Scientist: The target is a VOC domain-containing protein from Methanobacteriaceae, possibly just one domain of it: MKIKYNTMIVKNMDESLKFYTETLDFEIDSQYDLPQAKIILLKGEGDAMIELIQNKVHETGLYSIGMDVEDMNAEVEKLKSRGIEFVMEPVDINAGSMALFKDPNGVNIVLVKHS

The starting design is a 76-residue minibinder: GLEEAIELVEELAEESGDEEAADYIIEYLEENEDEVELVESFIKLAKKKKQKNILKIVRIALKDDIFLAIFYVILH

In silico complex, binder last:
């Protein structure tokens, strides 16, 4: 598995955005303004991204980790044999497929296979 | 609003044939009007990206409260 992105719930988007763009020199890749959720994707020098979400419902901190996998079926079967229960079994999407389960702390682990 | 969101869900059900997911989503939205705008916005974005299985994904996301966890994947 390769880490593709991390999602953090933030309390104040302006403060977080200033920190990552001005102090750490990240660039804004994209942003989306939704009802009850402001989402900003940041990119640094590597391929992995930081996703910031301002949302009043969820606690601040690490919310999800996105993982690229080479073989979705093999990875899912291996994880199930190790006792993982999937919240979302593999579903086809335009990019390929995705699946989701929880880590021991309730962090959303999102598996993505690109086709 | 609620009426616009229901129309989007019904349109997707006609295209996909996933009427059970559509019925679940419509009933959920009618009972949870404070979430209508978020769900409608997600569906519009997913539709603009021509995503597959939108109704199936939305139904699962509503049941387990995972909309925010999958936005990155749906948009890319």
């Amino acid at each position: 598995m390769k880490i593709k992105y991390n999602t953090m719930i933030v309390k104040n988007m302006d403060e977080s955005l200033k920190f990552y763009t001005e102090t750490l020199d990240f660039e804004i890749d994209s942003q989306y303004d939704l009802p009850q959720a402001k989402i900003i994707l940041l990119k640094g020098e590597g391929d992995a991204m930081i996703e910031l979400i301002q949302n009043k419902v969820h606690e601040t901190g690490l919310y999800s980790i996105g993982m690229d996998v080479e073989d979705m079926n093999a990875e899912v079967e291996k994880l199930k044999s190790r006792g993982i229960e999937f919240v979302m079994e593999p579903v086809d999407i335009n990019a390929g497929s995705m699946a989701l389960f929880k880590d021991p702390n309730g962090v959303n682990i999102v598996l993505v296979k690109h086709s | 609003g609620l009426e616009e969101a229901i129309e989007l869900v019904e349109e997707l059900a006609e295209e996909s044939g996933d009427e059970e997911a559509a019925d679940y989503i419509i009933e959920y939205l009618e009972e949870n009007e404070d979430e209508v705008e978020l769900v409608e916005s997600f569906i519009k974005l997913a539709k603009k990206k021509k995503q597959k299985n939108i109704l199936k994904i939305v139904r699962i996301a509503l049941k387990d409260d995972i909309f925010l966890a999958i936005f990155y994947v749906i948009l890319h």

What is the site like?

Colleague: It is a largely hydrophobic face of target strands, including Tyr5, Leu34, Ile39, Tyr63, Met98 and Leu100, bordered by loops bearing Pro35, Val87 and Asn94. Structures and outcomes here are computed, not measured, with each binding change reflecting how a prediction rates the interface. Every variant is compared with the reference, the best design so far.

Scientist: What happens when the binder gets K50N and I70V?

Colleague: The pair is predicted to be neutral. Loop position 50 hydrogen-bonds to target Asn94 through its backbone, which either residue can supply. In helix 5, the smaller Val70 still rests on target Met98.

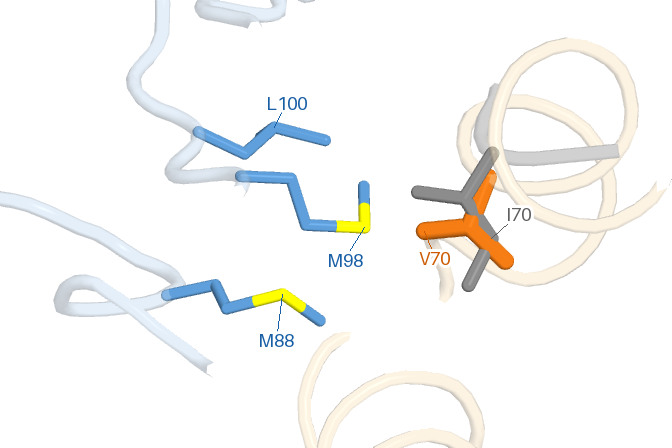
I70V near target Met88, Met98 and Leu100, with the old side chain gray, the new one orange and target residues blue. Here and below, any dashes link polar atoms that lie close in one sampled model; some don't hold up in repeat predictions, and the text doesn't count them.

Scientist: And K49S, I57Y and F71V?

Colleague: They are expected to reduce affinity sharply. Ser49 preserves the backbone bond to target Asn94, but Tyr57 in helix 4 loses target Met98. Val71 in helix 5 only grazes target Ile39, where phenylalanine covered both it and Leu34. Lost hydrophobic packing is a plausible cause.

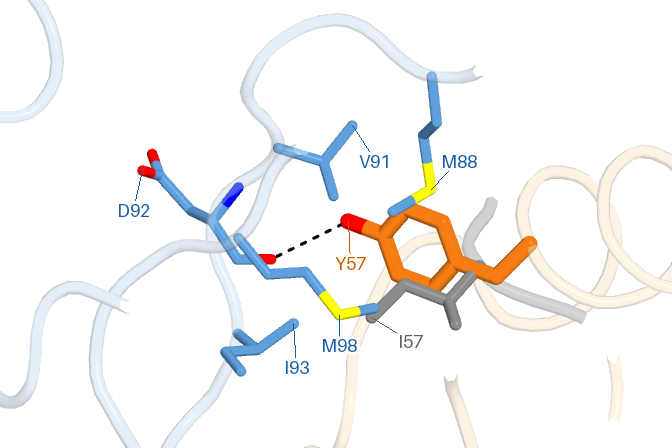
I57Y with target Met88, Val91, Ile93 and Met98.

Scientist: What about L38Y, I66H and I70N?

Colleague: That variant is predicted to be deleterious. The binder shifts, and Tyr38 in helix 3 reaches target Gln36. His66 trades packing on target Val87 and Leu100 for a backbone bond to His58, while Asn70 moves from target Met98 to Tyr63. Polar replacements may suit this greasy surface poorly.

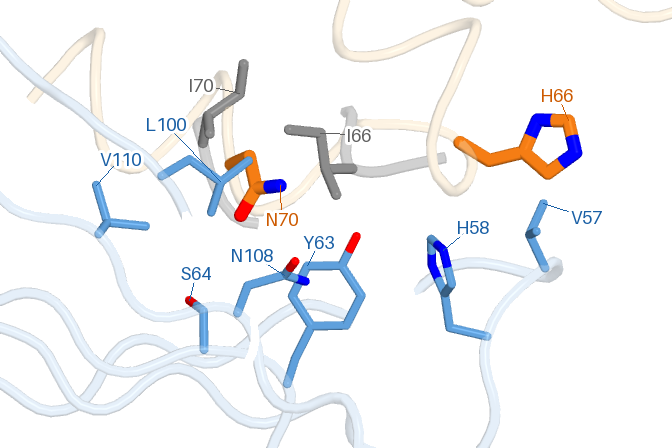
I66H and I70N with target His58, Tyr63 and Leu100, the old binder laid onto the new pose.

Scientist: How do I60K and I66K fare?

Colleague: Affinity is expected to fall. Both lysines keep the isoleucines' partners, target Met88 for position 60 and target Val87 and Leu100 for position 66. However, they bring charge to hydrophobic spots, and Lys66 sits near target Lys102, which probably repels it.

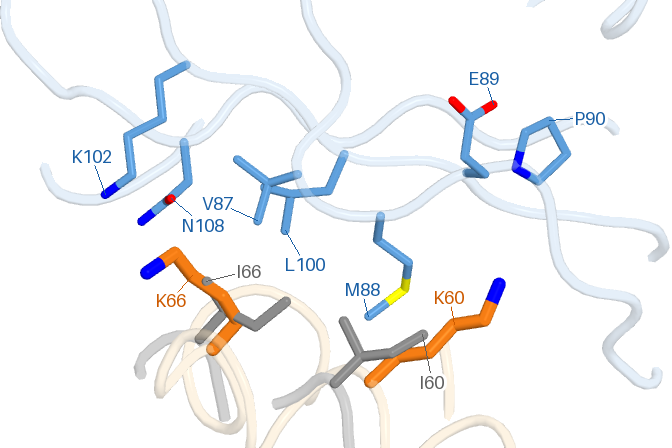
I60K and I66K with target Val87, Met88, Leu100 and Lys102.

Scientist: What does F67S do alone?

Colleague: It is predicted to be beneficial and becomes the reference. The phenylalanine, in the loop before helix 5, had no steady partner, whereas Ser67 lies against target Tyr63 and bonds to it through the backbone. The binder resettles, bringing Ile57 onto target Met88 and Ile60 onto target Val87, while Leu68 leaves target Ile53 and Asn55. Removing the bulky ring may permit a better fit.

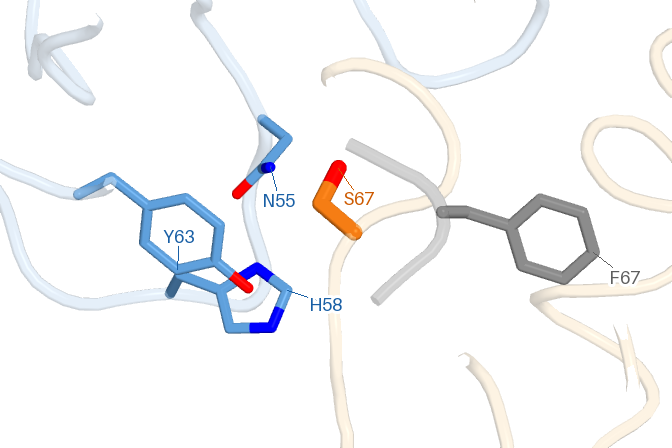
F67S with target Asn55, His58 and Tyr63.

Scientist: With Ser67 in place, what about D34V, I74S and L75M?

Colleague: A large drop in affinity is expected. Binder Asp34 only brushed target Gln36, but in helix 5, Ile74 packed on target Met98 and Val112, and Leu75 on target Ile93. The pose shifts and none of the replacements holds a steady contact, suggesting that the helix loses its hydrophobic anchoring.

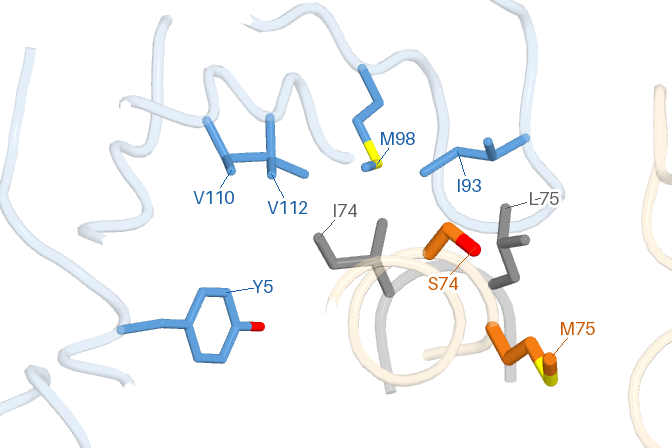
I74S and L75M with target Ile93, Met98 and Val112.

Scientist: And K63E with V73K?

Colleague: These are expected to enhance affinity, and both are carried forward. Binder position 63 has no steady contact either way. Lys73 gives up valine's contact with target Tyr32, keeps Tyr5 and Leu41, and forms a salt bridge with target Glu51. Lysine likely fits because its carbon chain packs while its tip reaches the acid, though the change is not isolated.

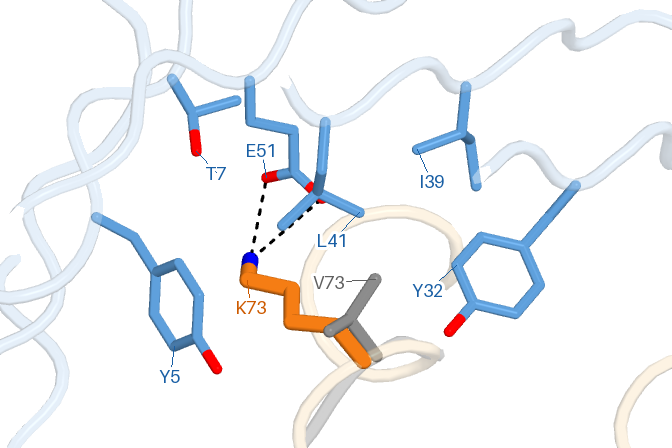
V73K with target Tyr5, Tyr32, Leu41 and Glu51.

Scientist: What comes of S41R and A69S?

Colleague: The prediction is neutral. In helix 3, Arg41 touches target Pro35 as serine did. In helix 5, Ser69 is small enough to keep alanine's place against target Ile39 and Ile53.

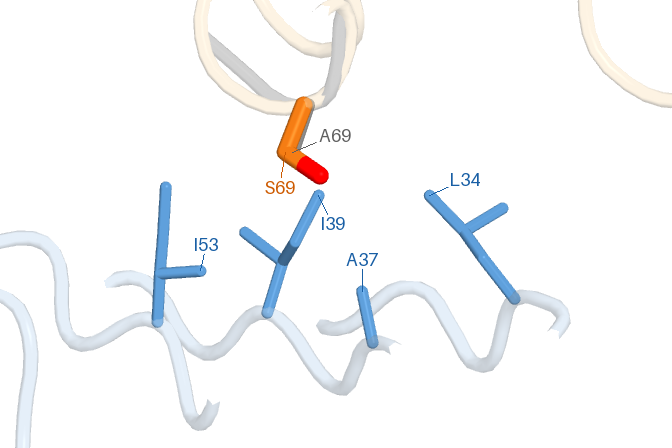
A69S with target Leu34, Ala37, Ile39 and Ile53.

Scientist: How about L75D?

Colleague: It is predicted to be strongly deleterious. Leucine packed on target Ile93, while aspartate hydrogen-bonds to target Tyr32 instead. Binder Ile57 also loses target Met88 and Met98. The new bond apparently cannot repay the lost packing.

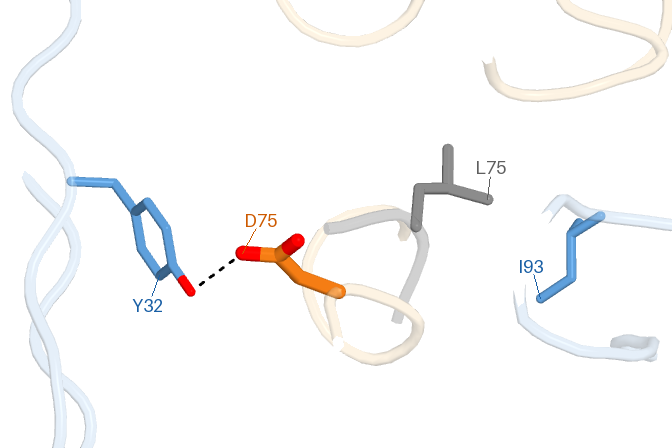
L75D with target Tyr32 and Ile93.

Scientist: Suppose S41R comes with Q51D?

Colleague: Expected affinity falls steeply. In the reference, Ser41 meets target Pro35, and the loop residue Gln51 bonds to the backbone of target Asn94. The variant cannot be placed reliably, so there are no new contacts to explain the loss.

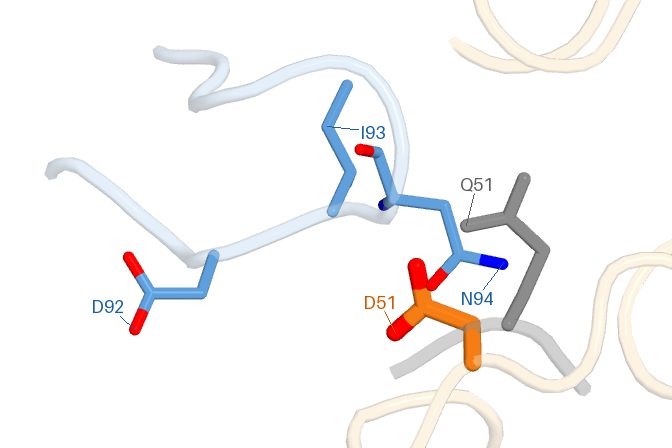
Q51D with target Asp92, Ile93 and Asn94, the variant laid onto the reference pose.

Scientist: And Q51D with A69S?

Colleague: This pairing is predicted to be deleterious. Ser69 keeps alanine's contacts, and Asp51 keeps the bond to target Asn94 while adding Ile93. Yet binder Lys50 loses its bond to target Asn94, and Lys52 leaves target Asp92 and Ile93. The shorter, charged aspartate may unsettle this loop.

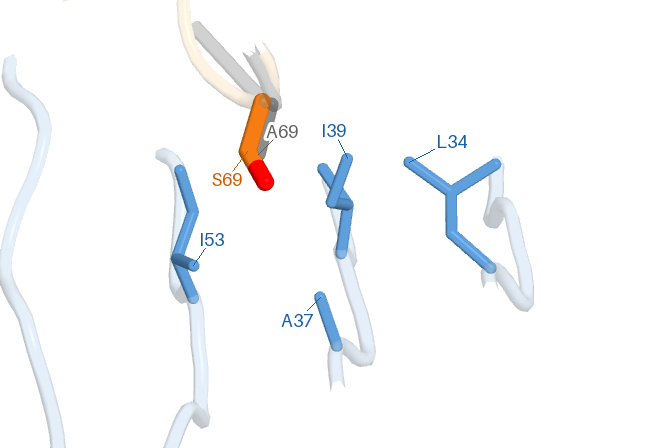
A69S with target Leu34, Ala37, Ile39 and Ile53.

Scientist: What about S41R, Q51D and D65G together?

Colleague: They are predicted to be neutral. Arg41 trades target Pro35 for a bond to the Asp33 backbone, and Gly65 retains aspartate's backbone bond to target His58. Asp51 still holds target Asn94, while binder Lys49 and Lys50 let go of it. Adding D65G offsets the loss seen with the other two, so any cost of Asp51 depends on context. The contacts do not show why.

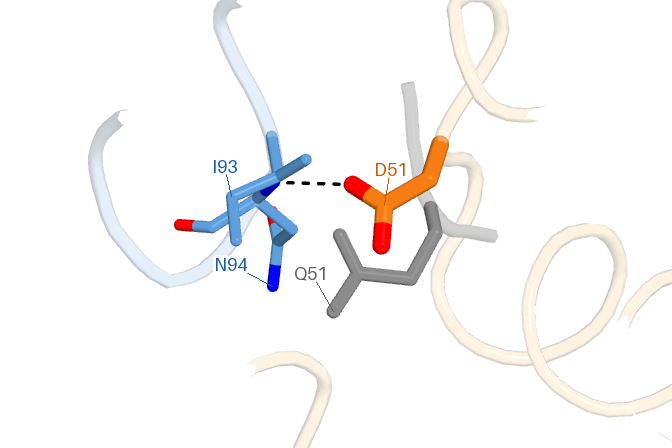
Q51D with target Ile93 and Asn94.

Scientist: And S41R, D64N and I74W?

Colleague: The combination is predicted to be beneficial, and all three enter the reference. Arg41 adds target Leu34 to Pro35, and Asn64 stays on target Val87. Trp74 keeps isoleucine's partners, target Met98 and Val112, and extends to Tyr5 and Val110. Its broad ring plausibly fills this patch better, although binder Ile57 loses target Met88 and Met98, and no single change can claim the gain.

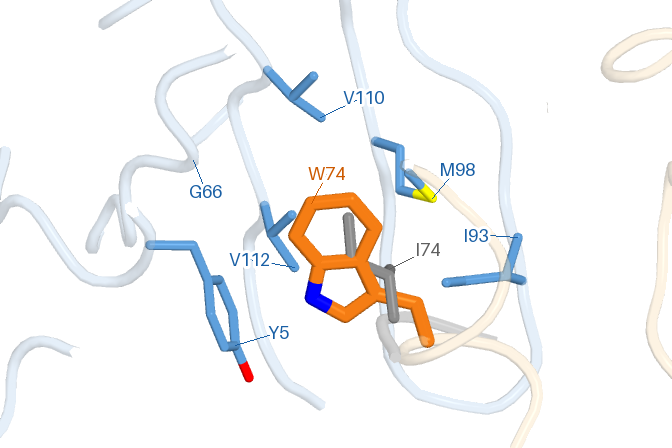
I74W with target Tyr5, Met98, Val110 and Val112.

Scientist: How do L38I, F42V and I70L compare?

Colleague: No real change in affinity is expected. In helix 3, Ile38 sits more firmly on target Leu34, which position 42 only skims either way. Leu70 keeps target Tyr63 and Ser64 and adds Thr7. All stay hydrophobic, which may explain the tolerance.

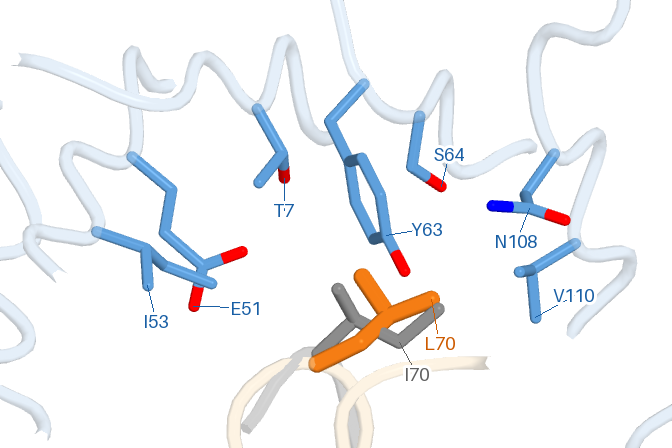
I70L with target Thr7, Tyr63 and Ser64.

Scientist: What about I66V and K73E?

Colleague: They are predicted to be highly deleterious. Val66 keeps target Leu100 but loses Asn108. Glu73 loses target Leu41 and puts a negative charge beside target Glu51, where lysine made a salt bridge. Repulsion is the likeliest cause, though the valine may contribute.

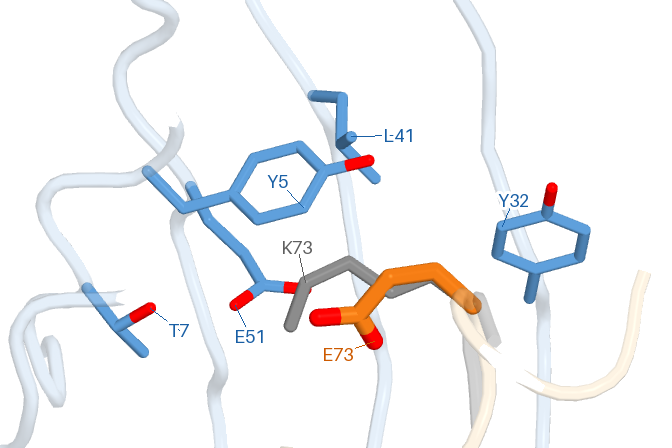
K73E with target Tyr5, Leu41 and Glu51.

Scientist: And D65Y, I66Q and S67L?

Colleague: These are expected to reduce affinity greatly, and no reliable pose emerges. In the reference loop, Asp65 is marginal, Ile66 packs on target Leu100 and Asn108, and Ser67 bonds to target Tyr63. Bulk at 67 or polarity at 66 could be responsible, but that is conjecture.

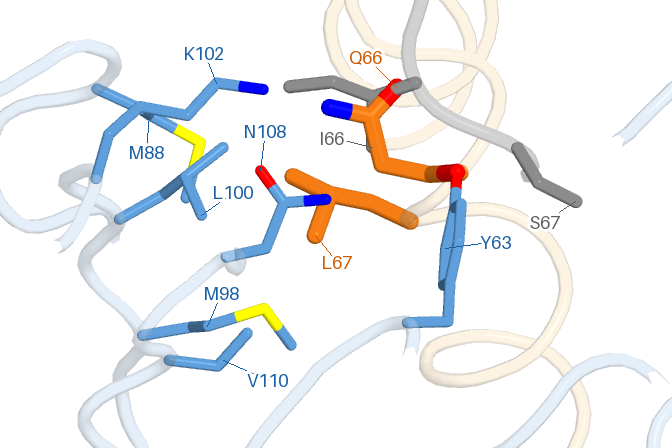
I66Q and S67L with target Tyr63, Leu100 and Asn108.

Scientist: What do E37N, K56R and Y72W do?

Colleague: Their predicted effect is neutral. Asn37 stays on target Pro35, Arg56 on target Val91, and Trp72 on target Tyr32, Leu34 and Ile39. Either aromatic ring seems able to cover that patch.

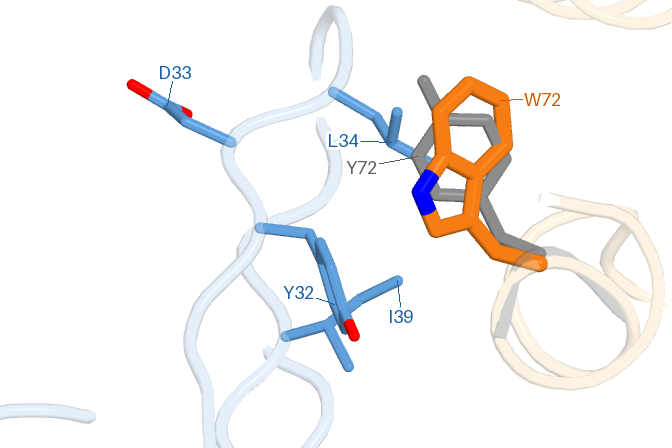
Y72W with target Tyr32, Leu34 and Ile39.

Scientist: And I60L?

Colleague: It is expected to reduce affinity substantially. Isoleucine in helix 4 spans target Val87 and Met88, while leucine holds only Met88, and binder Arg41 loses target Leu34. Branching close to the backbone may matter here, though these modest differences hardly explain so large a loss.

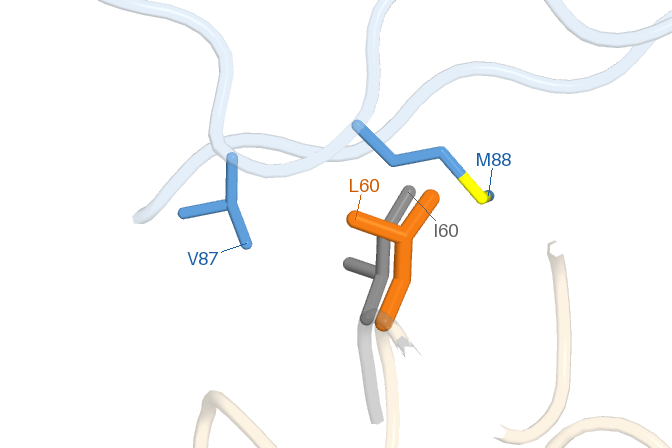
I60L with target Val87 and Met88.

Scientist: Which design is best overall?

Colleague: The one carrying S41R, K63E, D64N, F67S, V73K and I74W. Its interface is modelled confidently, and it is predicted to bind far better than the start.

Its sequence is: GLEEAIELVEELAEESGDEEAADYIIEYLEENEDEVELVERFIKLAKKKKQKNILKIVRIALENDISLAIFYKWLH

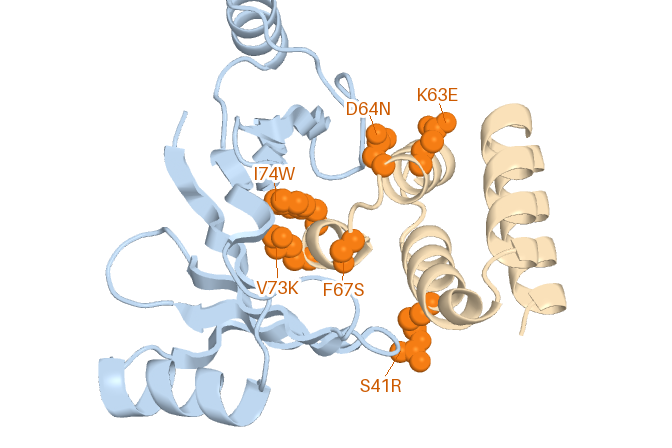
The final complex, with the target pale blue, the binder pale orange and side chains differing from the start as orange spheres.

Scientist: So what does this target want from a binder?

Colleague: The predictions favor a largely hydrophobic helix 5 across the target's strands. That means tryptophan at 74 against target Tyr5, Met98, Val110 and Val112, an aromatic at 72 over target Tyr32, Leu34 and Ile39, phenylalanine at 71, an aliphatic residue at 70 and a small one at 69. At 73 they favor lysine, paired with target Glu51.

Outside that helix, they favor serine at 67 beside target Tyr63, isoleucine at 66 on target Leu100, and isoleucine at 60 across target Val87 and Met88. Binder residues 49 to 53 hold the target's Val91 to Asn94 loop, partly through backbone bonds, with glutamine the safer choice at 51.

The things to avoid are leucine at 60 and aspartate at 75, each deleterious alone in the predictions. Grouped changes also argue against like charges near target Glu51 or Lys102, bulk at 67, and small or polar replacements for the hydrophobic anchors.